The target is a RES domain-containing protein from Pseudomonas.

Target sequence: MLAWRIAKAGDIEDLSGSGAAMFGGRWNHPDHAALYLSLNPAECALDTLLLAGHVPEWPLKLMTLRLPDDPALYRHPMPAELPAGWDALPANSPGMDFGSRWLERGEQLGLILPSVVTGQASGLLINPEHPASSQIHRVEIVDFSYGRPDRKAFC

Starting nanobody, numbered sequentially rather than by an antibody scheme: EVQLVESGGGLVQPGRSLTLSCAASGFTVSDYIMGWYRQAPGKQRELVAAINSGSTKYADSVKGRFTISRDNAKNSIYLQMNSLRPEDTALYYCAIIGSLLGWGFGFEEPYYWGQGTQVTVSS

The predicted pose of the binder on its target:
Amino acid sequence: MLAWRIAKAGDIEDLSGSGAAMFGGRWNHPDHAALYLSLNPAECALDTLLLAGHVPEWPLKLMTLRLPDDPALYRHPMPAELPAGWDALPANSPGMDFGSRWLERGEQLGLILPSVVTGQASGLLINPEHPASSQIHRVEIVDFSYGRPDRKAFC
Amino acid sequence: EVQLVESGGGLVQPGRSLTLSCAASGFTVSDYIMGWYRQAPGKQRELVAAINSGSTKYADSVKGRFTISRDNAKNSIYLQMNSLRPEDTALYYCAIIGSLLGWGFGFEEPYYWGQGTQVTVSS
């Protein structure tokens, strides 16, 4: 199956999850390597824009990845399985605890999670320490842009 | 416009304390993963401490001596530095490391830095 990632040009090729391990993220505390992917490239772009609060000033890249298709490699929690407060803005401990616990168990390659933006199950958290992570392949990296602020466009 | 202004650096004797401040404008610090980095002469910039909504992270060399904190009312982060040593001498930078809004996480290379404040620990 396909998944997508948007990041700064300097970070895009690093699939180790080391940034999340150092600093944490929405679904992990520090000291847990995690790779944050999206199952939907349009939502990936929307989430990046909301991250910045404005159009990002830095050069961005969009990466397409191919992941193994075996459904046993993925967990897709029902909404009732998610902790209260998983959708906090900004992210806080309930979601971080849940994702960190899943990473520690190490039972699956990927965790399919809802987007706080759309509510759709389009977030994909990867455990880079899972043996099946070697089956993740980069398909393509392209320049990514929201368009120039000085160009007129019709919506 | 995003702006980070560090202050509180200076010359101090070993074993003393300093508090660094970083006043932010153009964004809300609690929405982001924020941190302090330092660069000693002839060395690369290194992480000192980071803070997000759920946890803190410290470099091993400063654990137990330094404390990062956040004041949302003042839109500021702080670094309390106790038991200062000569090896803590560096230019200290405030940084935006990542976001906690959407599908957010921290990046190893922060995407915004302040001007820095000099800390010199000398006997």
């Amino acid at each position: 199956m396909l998944a997508w990632r948007i990041a700064k040009a300097g970070d895009i090729e690093d699939l180790s999850g080391s940034g999340a391990a150092m600093f944490g993220g929405r679904w992990n505390h520090p000291d847990h390597a995690a790779l944050y992917l999206s199952l939907n490239p349009a939502e990936c772009a929307l989430d990046t824009l909301l991250l910045a609060g404005h159009v990002p000033e830095w050069p961005l890249k969009l990466m397409t990845l191919r992941l193994p298709d075996d459904p046993a490699l993925y967990r897709h929690p029902m909404p009732a399985e998610l902790p209260a407060g998983w959708d906090a803005l900004p992210a806080n401990s309930p979601g971080m605890d849940f994702g960190s616990r899943w990473l520690e168990r190490g039972e699956q390659l990927g965790l399919i999670l809802p987007s706080v933006v759309t509510g759709q199950a389009s977030g994909l958290l990867i455990n880079p320490e899972h043996p099946a992570s070697s089956q993740i392949h980069r398909v393509e990296i392209v320049d990514f842009s929201y368009g120039r602020p000085d160009r007129k466009a019709f919506c | 416009e995003v702006q980070l202004v560090e202050s509180g650096g200076g010359l101090v004797q070993p074993g003393r304390s300093l508090t660094l401040s970083c006043a932010a404008s153009g964004f809300t610090v609690s929405d982001y993963i924020m941190g302090w980095y330092r660069q000693a002469p002839g060395k690369q910039r290194e992480l000192v401490a980071a803070i997000n909504s759920g946890s803190t992270k410290y470099a091993d060399s400063v654990k137990g001596r330094f404390t990062i904190s956040r004041d949302n009312a003042k839109n500021s982060i702080y670094l309390q530095m106790n038991s200062l040593r000569p090896e803590d001498t560096a230019l200290y930078y405030c940084a935006i490391i990542g976001s906690l809004l959407g599908w957010g996480f921290g990046f190893e290379e922060p995407y915004y830095w302040g001007q820095g404040t000099q800390v010199t620990v000398s006997s």

All structures and binding effects described here are computed predictions, not measurements.

## Variant 1: Ser99Tyr, Gly104Ile

With Ser99Tyr and Gly104Ile in CDR3, the nanobody is predicted to bind worse than the starting sequence, which remains the parent. Residue 99 trades target Leu51 for Trp58, while Ile104 reaches target Ile6, Cys44 and Thr48. The pose shifts, and binder Leu100 loses its backbone hydrogen bonds to target Arg26 and Ala91, which may outweigh the new packing.

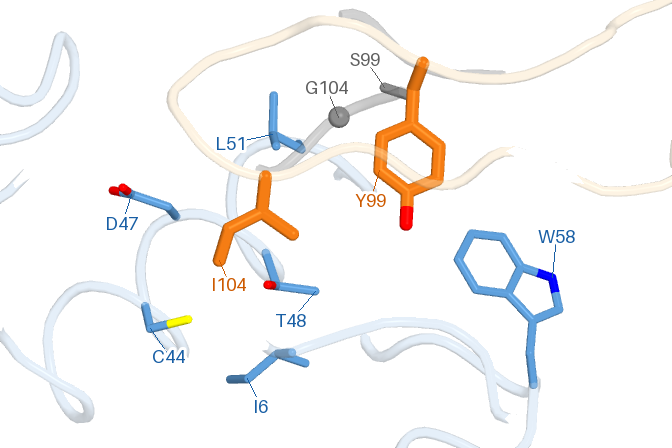
Gly104Ile and Ser99Tyr near target Ile6, Cys44 and Trp58, with the old binder laid onto the new pose (old side chains gray, new orange, target blue). In every panel, a dashed line is a polar contact in that particular model; the text counts only contacts that most of the models share.

## Variant 2: Phe105Thr, Glu108Asp

The CDR3 pair Phe105Thr and Glu108Asp outperforms the parent in silico and is carried forward. Phe105 rested on target Tyr36; the smaller threonine keeps that contact and adds Gly19, Ala20 and Gly24, suggesting a closer fit to this glycine-rich stretch. Asp108 gives up a hydrogen bond to target Ser18 and lies near Asp11 instead of Asp14. Neither substitution is tested alone.

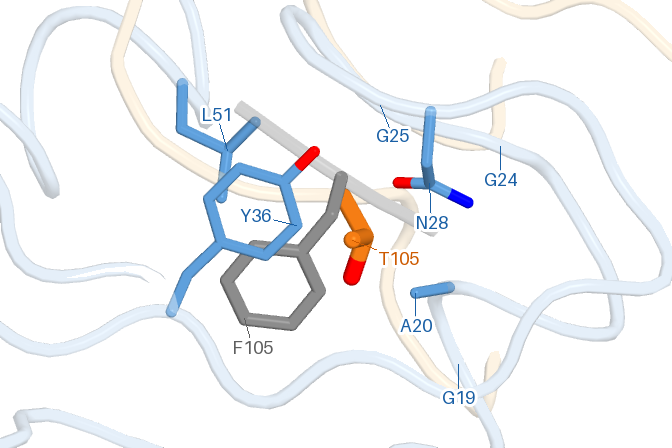
Phe105Thr with target Gly19, Ala20, Gly24 and Tyr36.

## Variant 3: Ile33Ala, Met34Ile, Glu109Asp

Combining Ile33Ala and Met34Ile in CDR1 with Glu109Asp in CDR3 has a strongly negative predicted effect, so the parent stays. Binder residues 33 and 50 both lose contact with target Phe23, plausibly uncovering its hydrophobic ring. Residue 109 loses a backbone hydrogen bond to target Lys8 and sits near the like-charged Asp11. Residue 34 has no stable target contact in either form.

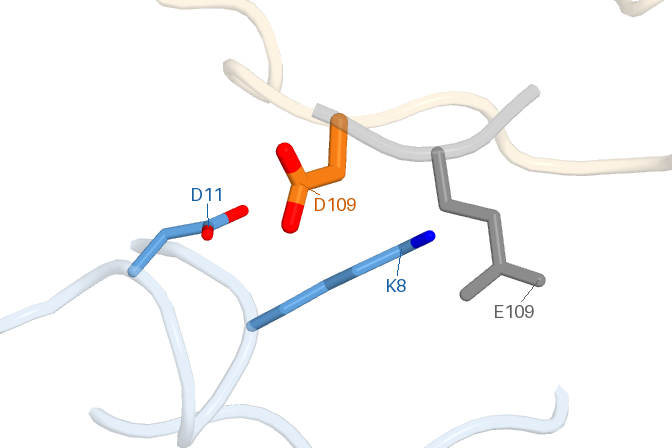
Glu109Asp with target Lys8 and Asp11.

## Variant 4: Gly54Val

Gly54Val in CDR2 is predicted to bind better and joins the parent sequence. Glycine only grazed the target, whereas valine lies against target Asn92, Ser93 and Met96, probably filling unused space with a compact nonpolar group. Elsewhere, binder Leu101 regains a backbone hydrogen bond to target Arg26, while binder Ser55 loses its contacts with target His29 and Pro30.

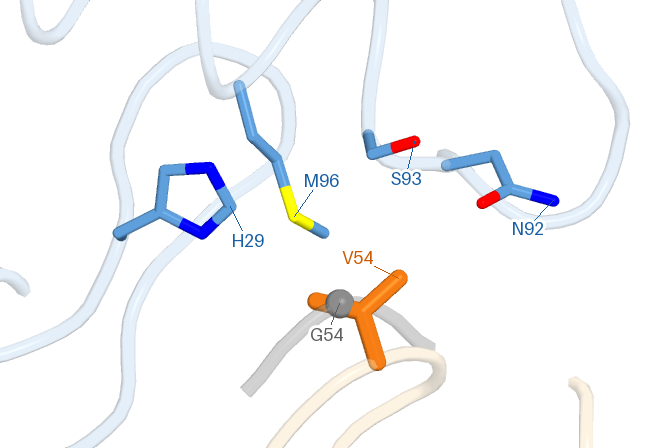
Gly54Val beside target Asn92, Ser93 and Met96.

## Variant 5: Gly104Trp

Gly104Trp leaves predicted binding about unchanged and is not kept. Tryptophan settles against target Ala20 and Tyr36, where glycine made only marginal contact with the surface. This CDR3 position evidently has room for a large ring, but the added contacts bring no clear benefit.

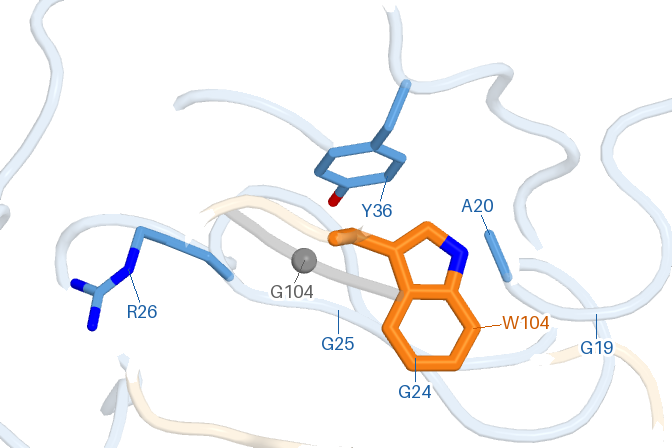
Gly104Trp near target Ala20, Arg26 and Tyr36.

## Variant 6: Ile33Trp, Trp103Arg

Together, Ile33Trp and Trp103Arg underperform by a wide margin in silico and are discarded. The variant cannot be placed reliably on the target, so only the old contacts offer clues. Binder Ile33 touched target Phe23, and Trp103 filled a largely hydrophobic pocket including target Trp27, Tyr36, Leu113 and Leu124. Burying a charge there could be costly, as could crowding Phe23.

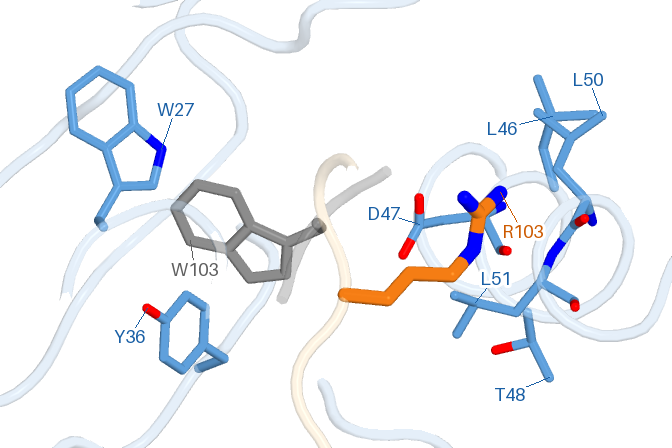
Trp103Arg laid onto the earlier design's pose, with target Trp27, Tyr36 and Asp47.

## Variant 7: Ser53Lys, Gly102Leu, Gly104Ala

The variant carrying Ser53Lys, Gly102Leu and Gly104Ala is predicted to bind far worse and is dropped. Lys53 loses the serine's hydrogen bond to the target Ala91 backbone, and binder Leu101 leaves target Leu89. Leu102 keeps its backbone bond to target Arg26 and adds packing with Asp47, Leu50 and Val117, while Ala104 makes no lasting contact. A looser hold on the loop around target Ala91 is one possible cause.

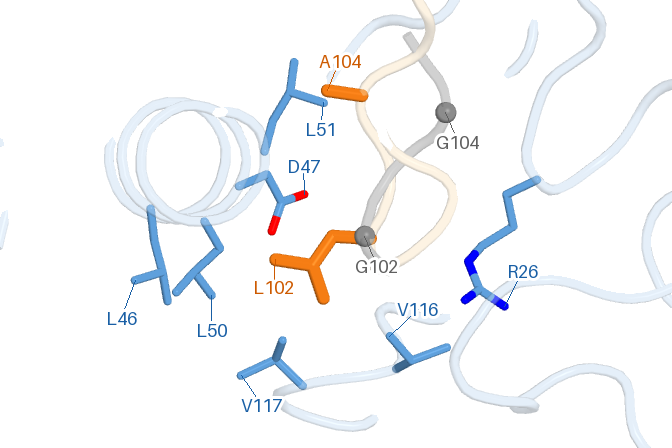
Gly102Leu and Gly104Ala with target Arg26, Asp47, Leu50 and Val117.

## Variant 8: Val54Glu

The predicted effect of Val54Glu is negative, so valine stays. Glutamate touches the same target residues, Asn92, Ser93 and Met96, and the contacts alone do not explain the difference. A carboxylate may pay to shed water here without gaining a charged partner.

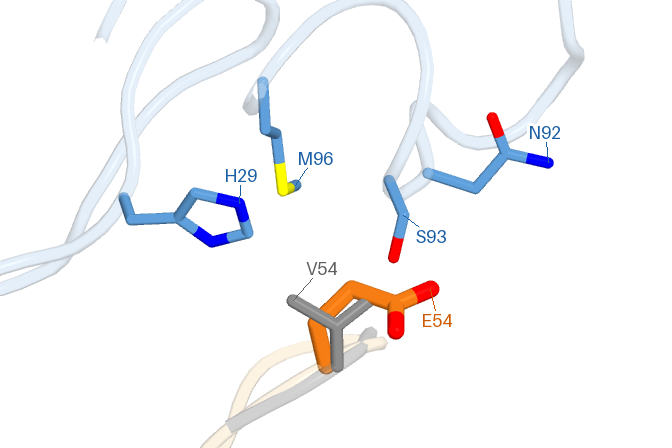
Val54Glu with target His29, Asn92, Ser93 and Met96.

## Variant 9: Ile33Met, Lys57Trp, Leu100Asn

Ile33Met, Lys57Trp and Leu100Asn, one in each CDR, underperform the parent in silico and are not retained. Met33 only brushes target Phe23. Trp57 exchanges a salt bridge with target Asp31 for contact with Met22 and Pro30. Asn100 keeps the backbone bond to target Ala91 but loses the one to Arg26, along with leucine's packing against Pro90 and Ala91. The nonpolar losses at binder positions 33 and 100 may outweigh the gains.

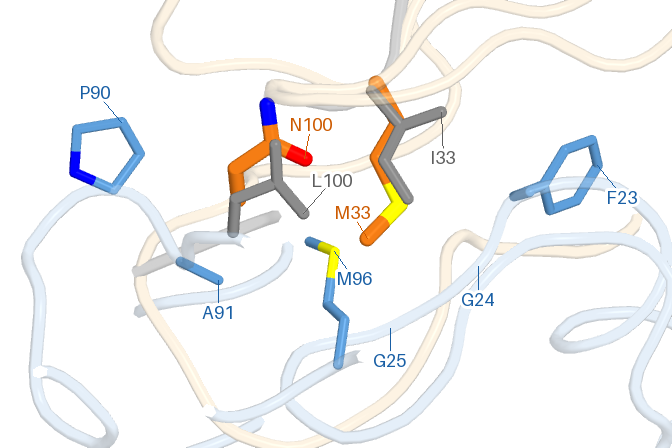
Leu100Asn and Ile33Met with target Phe23, Pro90 and Ala91.

## Variant 10: Thr105Pro, Gly106Phe

Thr105Pro with Gly106Phe is roughly neutral in silico, and the parent sequence stands. Both CDR3 residues make only glancing contacts in this parent's model. Pro105 now meets target Ala20 and Tyr36, and Phe106 meets target Leu51. As with Gly104Trp, more contact along this stretch does not translate into better predicted binding.

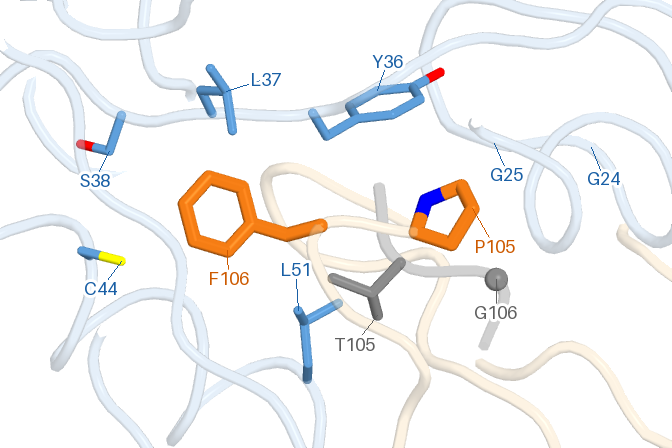
Thr105Pro and Gly106Phe near target Gly24, Tyr36 and Leu51.

## Variant 11: Ala50Glu, Glu109Asp

Ala50Glu and Glu109Asp make predicted binding much worse, and neither is kept. Glu50 in CDR2 still touches target Phe23, but binder Leu47 loses its packing there and binder Asn52 loses its hydrogen bond to the Phe23 backbone. A larger, charged residue probably disturbs this nonpolar cluster. However, Asp109, which only skims target Lys8, also appears in variant 3 and could contribute to both results.

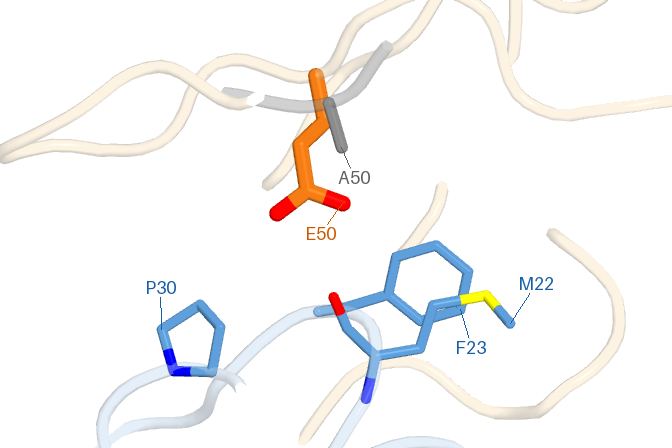
Ala50Glu with target Met22, Phe23 and Pro30.

## Variant 12: Val54Pro, Ser55Met

The adjacent substitutions Val54Pro and Ser55Met have a large negative predicted effect and are set aside. Pro54 gives up valine's packing against target Asn92, Ser93 and Met96, and binder Ser53 loses its bond to target Ala91. Met55 does gain contact with target Pro30. Proline's restricted backbone may distort this CDR2 turn, although its effect is not isolated.

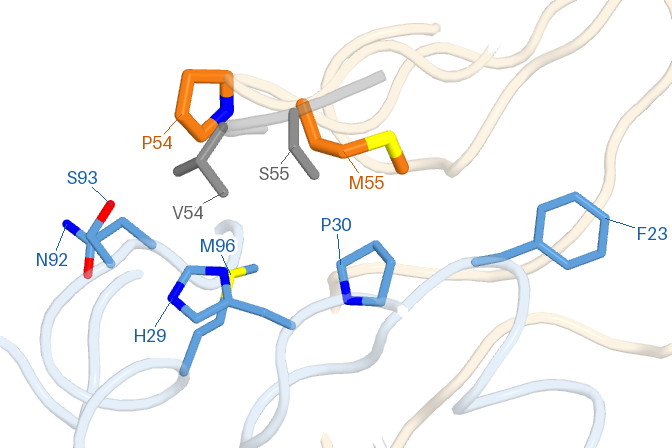
Val54Pro and Ser55Met near target Pro30, Ser93 and Met96.

## Variant 13: Asp31Asn, Lys57Ile, Asp108Glu

With Asp31Asn, Lys57Ile and Asp108Glu, the binder outperforms in silico and becomes the parent sequence. Ile57 forgoes the salt bridge to target Asp31 and rests on target Pro30, as binder Ser55 now does. Glu108 restores the starting residue and its hydrogen bond to target Ser18, though it remains close to Asp14. Binder residue 31 hardly touches target Pro90 before or after. Nonpolar packing on the proline ring and glutamate's longer reach are both plausible contributors.

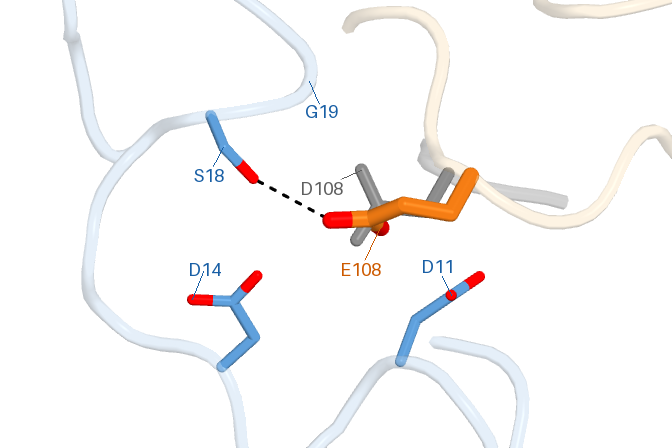
Asp108Glu with target Asp11, Asp14 and Ser18.

## Variant 14: Asn31Gln, Asn52Asp, Pro110Asp

Introducing Asn31Gln, Asn52Asp and Pro110Asp gives far worse predicted binding, leaving the parent in place. No dependable pose emerges, so the new contacts are unknown. In the parent, Asn52 hydrogen-bonds to the backbone of target Phe23, and the Pro110 backbone bonds to target Lys8. Aspartate lacks asparagine's amide donor and proline's rigidity, and either loss might matter.

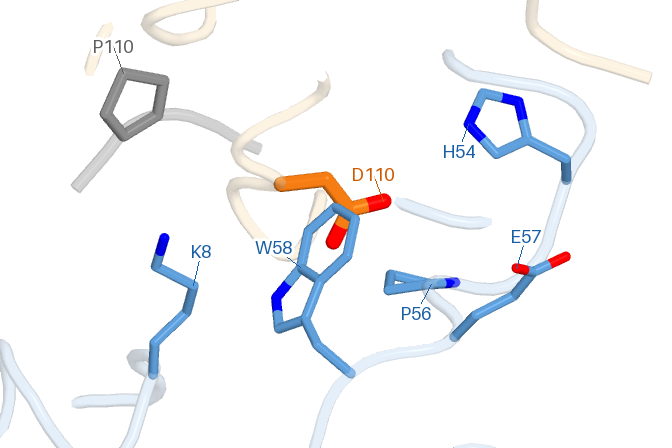
Pro110Asp laid onto the earlier design's pose, with target Lys8, Glu57 and Trp58.

## Variant 15: Asn52Trp, Phe107Pro, Glu108Arg

Asn52Trp, Phe107Pro and Glu108Arg together underperform heavily in silico and are rejected. Arg108 forms a salt bridge with target Asp14 and still bonds to Ser18, while Trp52 keeps its bond to target Phe23 and adds packing there and at Pro30. However, binder Val54 loses target Asn92 and Met96, binder Ser55 loses Pro30, and Pro107 scarcely reaches target Asp11, where phenylalanine had rested. Bulk at position 52 may displace its CDR2 neighbours, and proline may reshape CDR3.

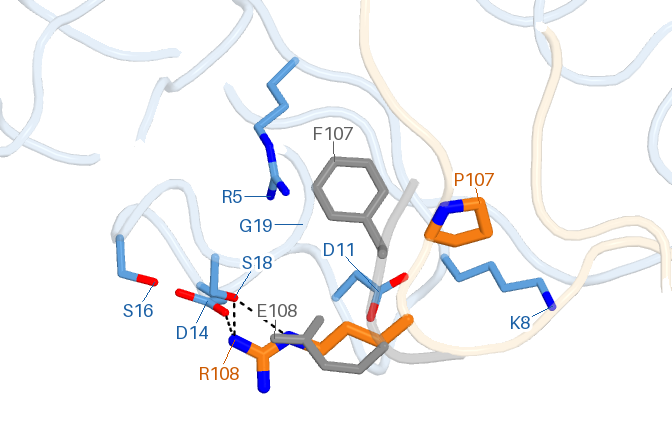
Glu108Arg and Phe107Pro with target Lys8, Asp11, Asp14 and Ser18.

## Variant 16: Tyr32Leu, Asn52Leu, Phe107Asn

The combination of Tyr32Leu, Asn52Leu and Phe107Asn is predicted to bind worse and is not adopted. Leu52 lies against target Phe23 and Pro30 but cannot make asparagine's hydrogen bond. Binder Val54 again loses target Met96, and binder Ser55 loses Pro30, consistent with crowding in CDR2. Leu32 loses tyrosine's faint contacts, and Asn107 only grazes target Asp11, so the cause may be shared.

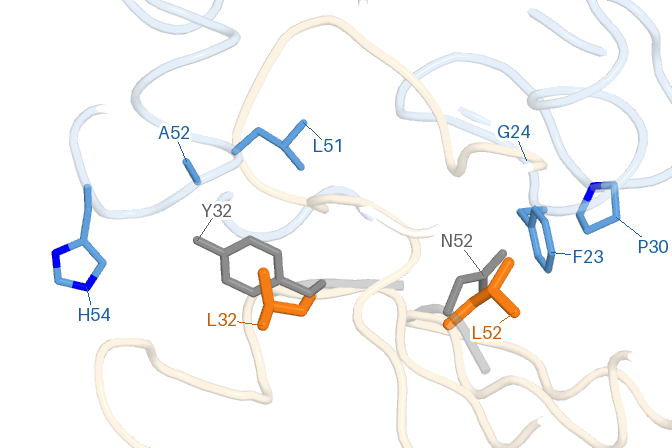
Asn52Leu and Tyr32Leu with target Phe23, Pro30, Ala52 and His54.

## What the predictions favor

Variant 13 is the best design overall and is predicted to bind far better than the start. It carries Asp31Asn, Gly54Val, Lys57Ile and Phe105Thr, with position 108 back at glutamate.

Final sequence: EVQLVESGGGLVQPGRSLTLSCAASGFTVSNYIMGWYRQAPGKQRELVAAINSVSTIYADSVKGRFTISRDNAKNSIYLQMNSLRPEDTALYYCAIIGSLLGWGTGFEEPYYWGQGTQVTVSS

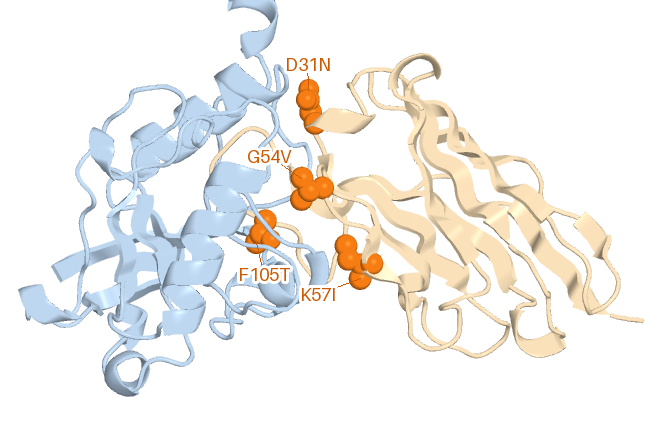
The whole final complex, with the target pale blue, the binder pale orange and side chains that differ from the start as orange spheres.

The confidently modelled final interface surrounds target Phe23 with nonpolar binder residues Ile33, Leu47, Ala50 and Ile97, and seats binder Trp103 in the hydrophobic pocket by target Trp27 and Tyr36. Small polar side chains at binder Asn52 and Ser53 bond to the target backbone, while the backbone of binder residues 100 to 102 holds target Arg26. Binder Leu100 and Leu101 also cover the target loop from Leu89 to Ala91. The predictions favor preserving all of these.

Around that core, they favor compact, branched side chains: valine at 54, the only gain isolated to one substitution, and, less certainly, isoleucine at 57 and threonine at 105. They disfavor glutamate at 54 and show no benefit from the aromatic rings tried at 104 and 106. Combined substitutions also suggest avoiding charge at 50, 53 or 103, proline at 54, aspartate at 109, and replacement of Ile33 or Asn52. Added packing or a new salt bridge tends not to pay in these predictions when core contacts are lost alongside it.